# A nanobody against the helix and strand face of lumazine-binding protein

A tyrosine projecting from the N-terminal helix marked this site on lumazine-binding protein from Pseudomonadota. Acidic residues shared its helix, and a neighbouring strand offered backbone groups for hydrogen bonding. Nothing here was measured: all structures and outcomes were computed.

Target sequence: MTSINEFELLYDIVQDYFDGLHYGDVEKLRSIFHADAFLKAPGSRRSLEQWLSAVASRPVPSQQGRSYDFKLLSIEVIKDQAMVKLECPLFEHRYIDFLGLLKEDGCWKIVTKMYTDLKAE

Starting nanobody (VHH): EVQLVESGGGVVQPGGSLRLSCAASGFTFSDHAMSWVRQAPGKGPEWVSWILQNVNQKFYADSVKGRFTISRDNSKNTLYLQMNSLRPEDTALYYCARDPGRFRRSLKPYSSQGTLVTVSS

The two are predicted to dock like this:
Amino acid sequence: MTSINEFELLYDIVQDYFDGLHYGDVEKLRSIFHADAFLKAPGSRRSLEQWLSAVASRPVPSQQGRSYDFKLLSIEVIKDQAMVKLECPLFEHRYIDFLGLLKEDGCWKIVTKMYTDLKAE
Amino acid sequence: EVQLVESGGGVVQPGGSLRLSCAASGFTFSDHAMSWVRQAPGKGPEWVSWILQNVNQKFYADSVKGRFTISRDNSKNTLYLQMNSLRPEDTALYYCARDPGRFRRSLKPYSSQGTLVTVSS
């Protein structure tokens, strides 16, 4: 049984993740990921810095008038492991993100992101 | 405009029960996680409970676990909090919130009136 404090800490990270995506805030995104994190989809493997470079170079959703419409679909926590599932509409995409997190030295960080686009054929 | 209207508060004796309601409008209710937050006199806001959109995941502060039950009726755009075995320390102004982390991150109370729960003998 995980205490409410862990859920609050993880939810704060999820909110920072959504804000990072919506406002293109690369430093906020960097702060919640472990430096060794990888982002993966079928046929795609990107390091954190490769992904952050893409975020920095693409249009910013808030500046393009996109709705803030991200959703937390599920959150599971066992001891120092967490998995969250998110729905992230970004531009013409509707991503489902699976974020894996570890708690190390009292701090939760995202160590992996696996994702798929529900609208891709 | 988002509107949240709380009701169902009142004065009860220790051990009593109350059911709070939160009527929501101005957004697609079923797309959002919902939460209850309370503020006791002279204290900061305390997150009480949270329910995800798919209703399968519900979370509670340790202080209310086993006594309070959060639920939602998406067909009526209404969030509920069933409070059983009430204690004097549950005395507070209760607010509902769209998305559990917003209150904590802003540190602002919601502008709604809330509904007052007083537990006294």
């Amino acid at each position: 049984m995980t205490s409410i404090n862990e859920f609050e800490l993880l939810y704060d990270i999820v909110q920072d993740y959504f804000d990072g995506l919506h406002y293109g805030d690369v430093e906020k995104l960097r702060s919640i990921f472990h430096a060794d994190a990888f982002l993966k989809a079928p046929g795609s493997r990107r390091s954190l810095e490769q992904w952050l470079s893409a975020v920095a170079s693409r249009p910013v959703p808030s500046q393009q008038g996109r709705s803030y419409d991200f959703k937390l679909l599920s959150i599971e926590v066992i001891k120092d492991q967490a998995m969250v599932k998110l729905e992230c509409p970004l531009f013409e995409h509707r991503y489902i993100d699976f974020l894996g997190l570890l708690k190390e030295d009292g701090c939760w960080k995202i160590v992996t992101k696996m994702y798929t686009d529900l609208k891709a054929e | 405009e988002v509107q949240l209207v709380e009701s169902g508060g009142g004065v009860v004796q220790p051990g009593g029960s109350l059911r709070l309601s939160c009527a929501a409008s101005g957004f697609t209710f079923s797309d959002h996680a919902m939460s209850w937050v309370r503020q006791a006199p002279g204290k900061g806001p305390e997150w009480v409970s949270w329910i995800l959109q798919n209703v399968n995941q519900k979370f509670y502060a340790d202080s209310v676990k086993g006594r309070f039950t959060i639920s939602r009726d998406n067909s009526k755009n209404t969030l509920y909090l069933q409070m059983n075995s009430l204690r004097p320390e549950d005395t507070a102004l209760y607010y509902c919130a769209r998305d559990p982390g917003r209150f904590r991150r802003s540190l602002k109370p919601y502008s709604s009136q809330g509904t007052l729960v007083t537990v006294s003998s």

Numbering is sequential along each chain and follows no antibody scheme. Each variant was compared with the parent sequence, the best design up to that point.

## The target strand and its surroundings

The variant L52F+Q53W+P100I changed binder Leu52, which lay against target Leu72 and Ser74, Gln53, which hydrogen-bonded to the Leu72 backbone, and Pro100, which rested on target Tyr11. The predicted effect on binding was negative. No reliable pose emerged. The larger side chains may have crowded the interface, but no single edit could be blamed.

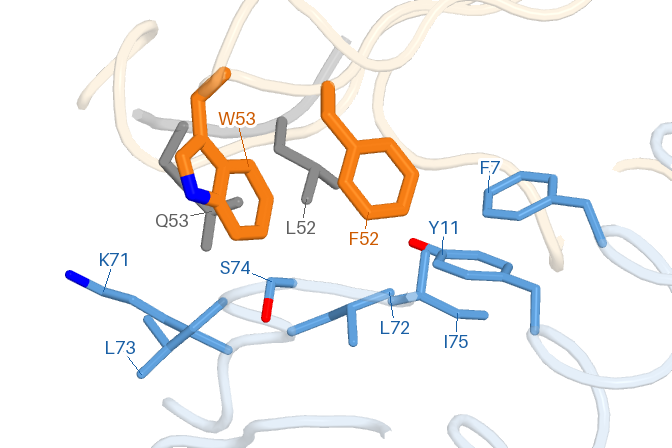
Binder edits L52F+Q53W near target Lys71 to Ile75, with old side chains in gray, new ones in orange and target residues in blue. Throughout, dashed lines are the polar contacts of just the one model drawn; the discussion ignores those that don't recur across predictions.

F59L replaced a binder ring that touched target Phe7 and Ile75. Assessed against the target, this variant showed a predicted loss in affinity. Its placement was uncertain. Leucine probably lacked the broad, flat surface needed to span these hydrophobic residues on helix and strand.

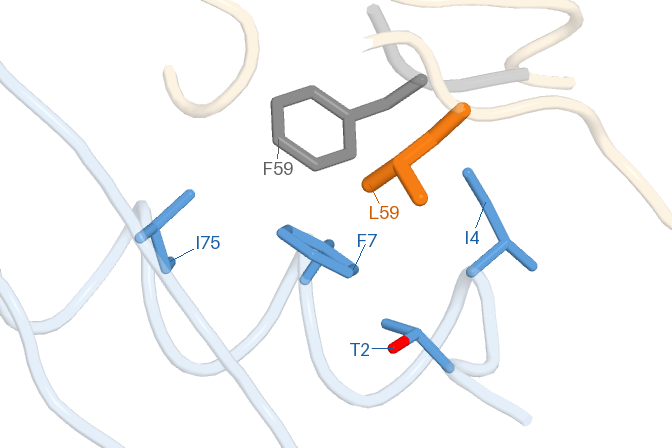
Binder edit F59L with target Thr2, Ile4, Phe7 and Ile75.

D31N+N54D altered binder Asp31, which leaned on target Lys71, and Asn54, which had no lasting target contact. With these edits on the binder, computed binding was down against the parent sequence. The complex could not be modelled with confidence. Moving the negative charge away from Lys71 was one possible cause, but the edits were not separated.

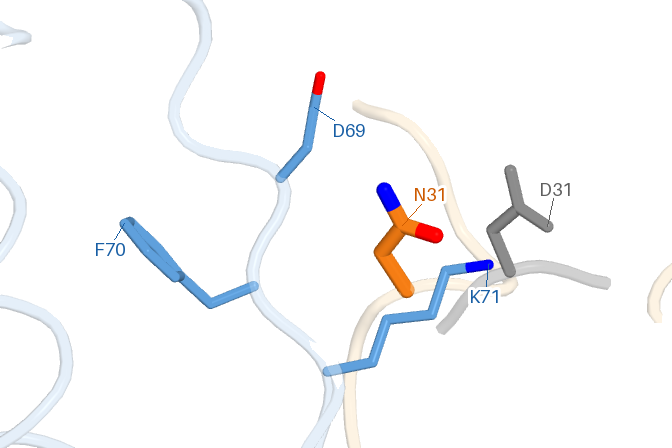
Binder edit D31N beside target Asp69, Phe70 and Lys71.

N54W changed that same noncontacting asparagine alone. With it included, the binder was expected to underperform the parent sequence. No dependable pose resulted, and the starting contacts did not explain why. Asparagine may have supported the shape of its loop.

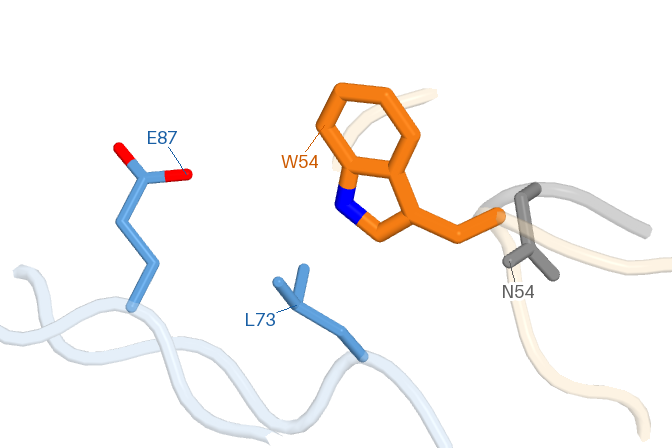
Binder edit N54W with target Leu73 and Glu87.

## Between the strand and target Tyr11

A33V+P109K changed binder Ala33 and Pro109, neither in steady contact with the target. The predicted effect on binding was neutral, and the edits were not kept. Val33 reached target Tyr11, while Lys109 found no partner. The added hydrophobic contact brought no evident net benefit in this pairing.

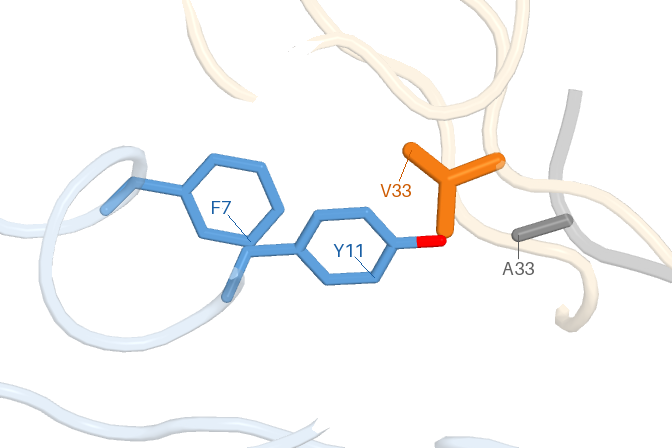
Binder edit A33V near target Phe7 and Tyr11.

L52G+Q53I+Q57I replaced the binder's strand-facing Leu52 and Gln53, along with Gln57, which touched target Ser74 and hydrogen-bonded to the Ile75 backbone. This variant came out with a computed loss in affinity. Its binding geometry was unresolved. Glycine lacks leucine's packing surface and isoleucine side chains cannot form hydrogen bonds, so the hold on the strand plausibly suffered.

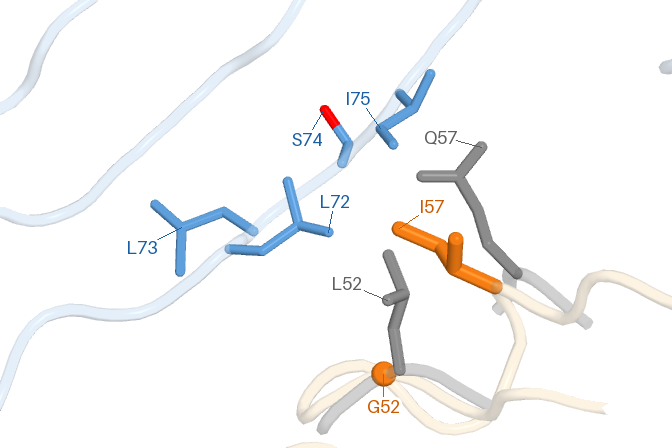
Binder edits L52G+Q57I along target Leu72, Leu73, Ser74 and Ile75.

## The target helix

A33V+P100G+F103K combined the valine edit with changes to binder Pro100, which sat on target Tyr11, and Phe103, which had no stable partner. These edits sent predicted binding far up, and the variant became the parent sequence.

The pose shifted. Binder Val33 met target Tyr11, Gly100 grazed Tyr11 and Gln15, and Lys103 formed a salt bridge with target Asp16. Binder Trp50 gained contact with target Ile4 and Glu8, including a hydrogen bond to Glu8. Meanwhile, binder Trp47 left Glu8 and Arg105 lost its bridge to Asp16. A more flexible loop bearing another positive charge probably suited the acidic helix, although the edits shared the credit.

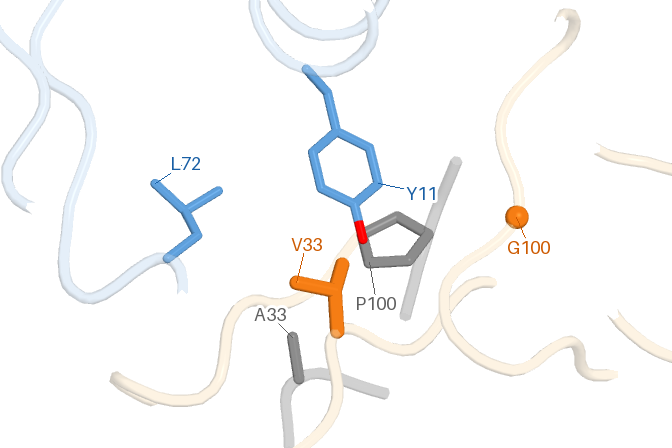
Binder edits A33V+P100G with target Tyr11 and Leu72.

G100A added a methyl group to the binder glycine that skimmed target Tyr11 and Gln15. With alanine there, the binder was predicted to underperform the parent sequence. Ala100 only brushed Tyr11, binder Trp50 lost its hydrogen bond to target Glu8, and binder Ala61 lost contact with target Ile4. Glycine's small size or backbone freedom apparently helped the rest of the interface settle.

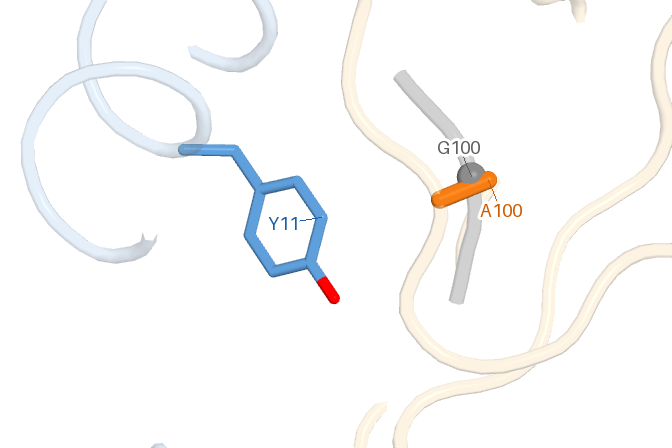
Binder edit G100A beside target Tyr11.

## Around target Lys71 and Leu72

D31N+Q53P changed binder Asp31, now salt-bridged to target Lys71, and Gln53, still hydrogen-bonded to the target Leu72 backbone. The modelled effect on binding was positive, and both edits were carried forward. Pro53 lay against Lys71, while Asn31 made only glancing contact with target Asp69 to Lys71.

Elsewhere, binder Asp99 gained a hydrogen bond to target Tyr11, and binder Arg102 reached target Asn5 and Glu8, although the Ala61 contact with Ile4 disappeared. Proline may have stiffened its loop in a useful shape, but its contribution was not isolated.

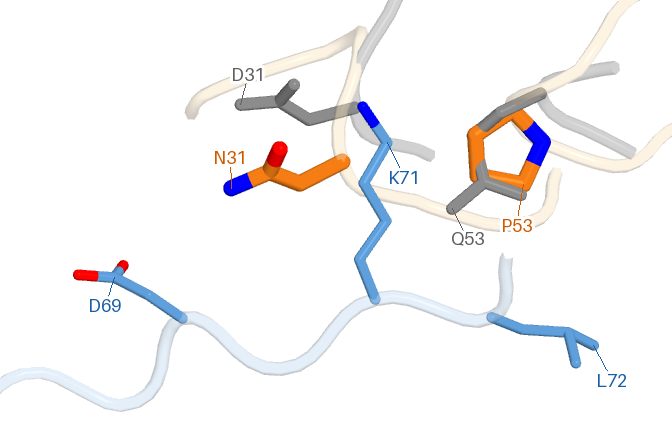
Binder edits D31N+Q53P with target Asp69, Lys71 and Leu72.

V33M lengthened the binder side chain nestled against target Tyr11 and Leu72. The variant showed a large predicted loss in affinity. Met33 touched target Phe7 and Tyr11 but no longer Leu72. The binder also lost the Trp50 and Asp99 hydrogen bonds and Pro53's contact with target Lys71. Methionine was probably too long for the space and displaced its neighbours.

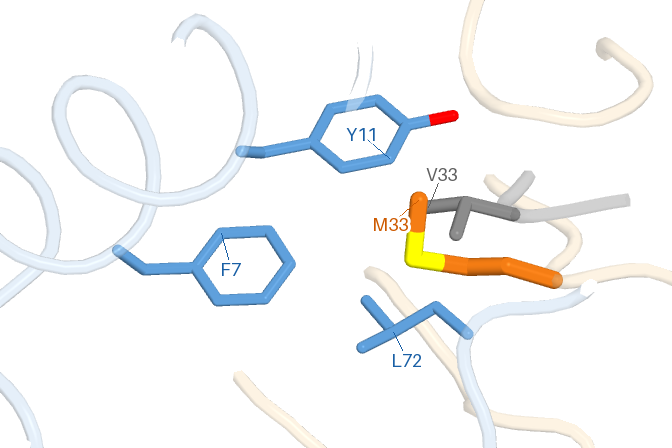
Binder edit V33M among target Phe7, Tyr11 and Leu72.

N31D+P53N+D99E changed binder Asn31, loosely beside target Asp69 to Lys71, Pro53, against Lys71, and Asp99, hydrogen-bonded to target Tyr11. With these edits, computed binding fell far below that of the parent sequence. Asp31 sat near the like-charged Asp69, and Asn53 and Glu99 kept only faint contacts. The hydrogen bonds from binder Trp50 to target Glu8 and from the Gly100 backbone to target Gln15 vanished. Repulsion and poorer fit may both have contributed.

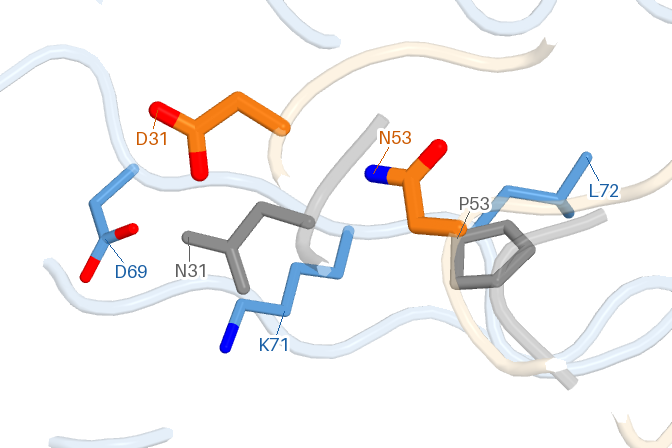
Binder edits N31D+P53N near target Asp69, Lys71 and Leu72.

## Target Tyr11 and its acidic neighbours

D99W+G100M enlarged binder Asp99 and Gly100, the respective hydrogen-bond partners of target Tyr11 and Gln15. Carrying this pair, the binder was expected to trail the parent sequence by a wide margin. Trp99 spread across target Phe7, Glu8 and Tyr11, with a backbone hydrogen bond to Tyr11, which Met100 scarcely reached. Binder Arg102 gained a salt bridge to target Asp12, but Trp50 left target Glu8 and Val33 left target Leu72. The added bulk seemingly disrupted more than it supplied.

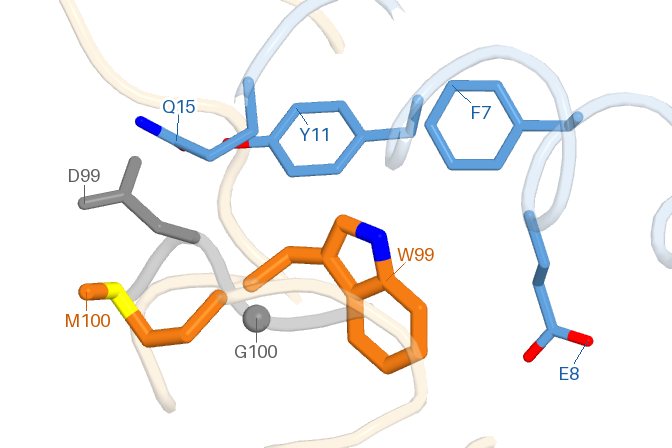
Binder edits D99W+G100M with target Phe7, Glu8, Tyr11 and Gln15.

D99E+R102Y+R104E changed Asp99 again, together with two binder arginines. Arg102 had formed a salt bridge with target Glu8 and contacted Asn5, Leu9 and Asp12, while Arg104 had bridged to target Asp12, Asp16 and Asp19. The predicted effect on binding was strongly negative. In a shifted pose, Glu99 touched Tyr11 but approached the like-charged Glu8, Tyr102 grazed Asp19, and Glu104 had no steady partner. Binder Arg105 regained Asp16, but the more negative loop was probably repelled by the acidic helix.

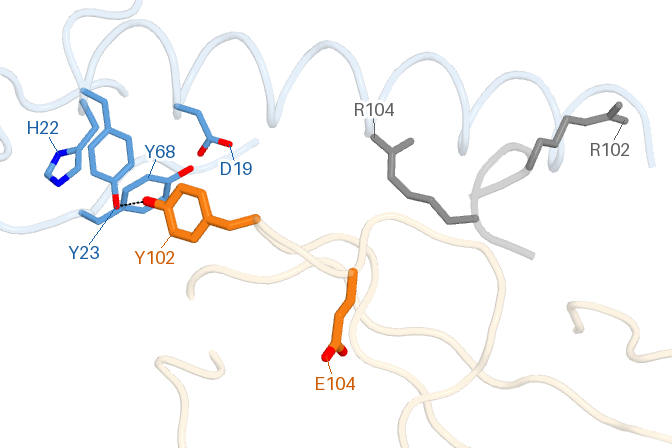
Binder edits R102Y+R104E, with the old binder laid onto the new pose, near target Asp19, His22, Tyr23 and Tyr68.

## The rim and centre of the interface

V55G removed a binder side chain that made no persistent target contact. This variant showed a predicted gain in affinity and became the parent sequence. Gly55 had no steady partner either, so contacts did not explain the gain. Glycine may have eased the turn between binder Pro53 and Gln57.

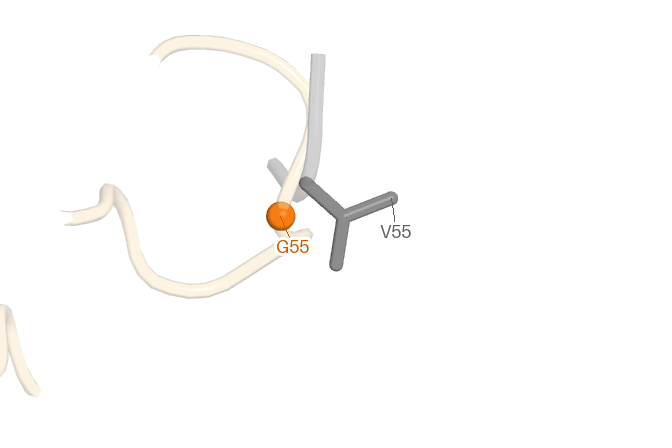
Binder edit V55G, with no target residue close enough to be drawn.

V33A+K103R changed binder Val33, against target Tyr11 and Leu72, and Lys103, which touched target Asp12 and bridged to Asp16. With these edits, modelled binding was far down against the parent sequence. Ala33 kept Tyr11, adding a backbone hydrogen bond, but lost Leu72. Arg103 kept Asp16 but lost Asp12. Despite new contacts from binder Asn31 and Trp47, Gly100 lost its bond to target Gln15 and Arg104 its bonds to Asp12. Either an underfilled space or a bulkier charged group could have unsettled the interface.

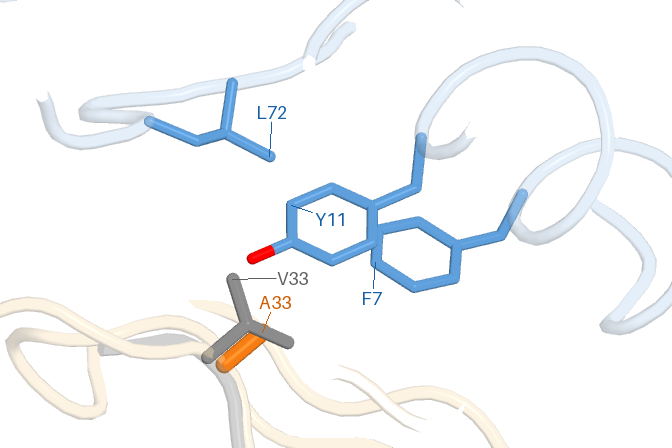
Binder edit V33A with target Phe7, Tyr11 and Leu72.

## The whole interface

The best design carried D31N+A33V+Q53P+V55G+P100G+F103K. It had a confidently modelled interface and was predicted to bind far better than the starting nanobody.

Final sequence: EVQLVESGGGVVQPGGSLRLSCAASGFTFSNHVMSWVRQAPGKGPEWVSWILPNGNQKFYADSVKGRFTISRDNSKNTLYLQMNSLRPEDTALYYCARDGGRKRRSLKPYSSQGTLVTVSS

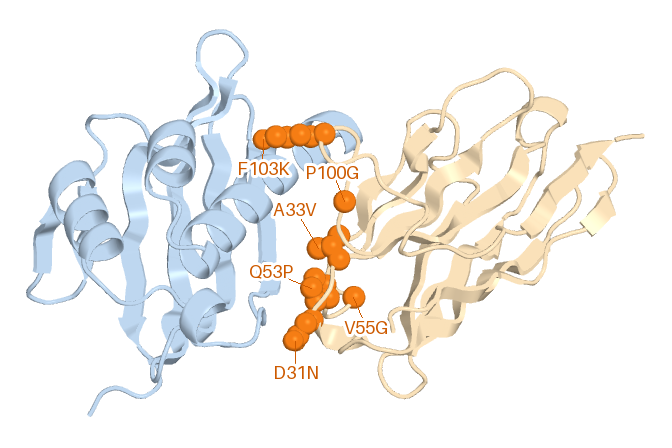
The final complex, with the target in pale blue, the binder in pale orange and side chains that differ from the start as orange spheres.

The predictions favoured a binder that spanned helix and strand. Aromatic Trp50 and Phe59, helped by Leu52, covered the hydrophobic surface around target Phe7, while compact Val33 fitted against target Tyr11 and Leu72. Along the strand, binder Pro53 supplied nonpolar contact and the Gln57 amide bonded to the target backbone. Along the helix, the favoured binder had a short Asp99 bonded to Tyr11, glycine at position 100, and positive Arg102, Lys103 and Arg104 facing target Glu8, Asp12, Asp16 and Asp19. Glycine was also preferred to valine at binder position 55.

Single edits argued against Met33, Trp54, Leu59 and Ala100 in the binder. Combined edits suggested avoiding stripped strand contacts, bulk at positions 99 and 100, and acidic replacements for the positive residues facing the helix.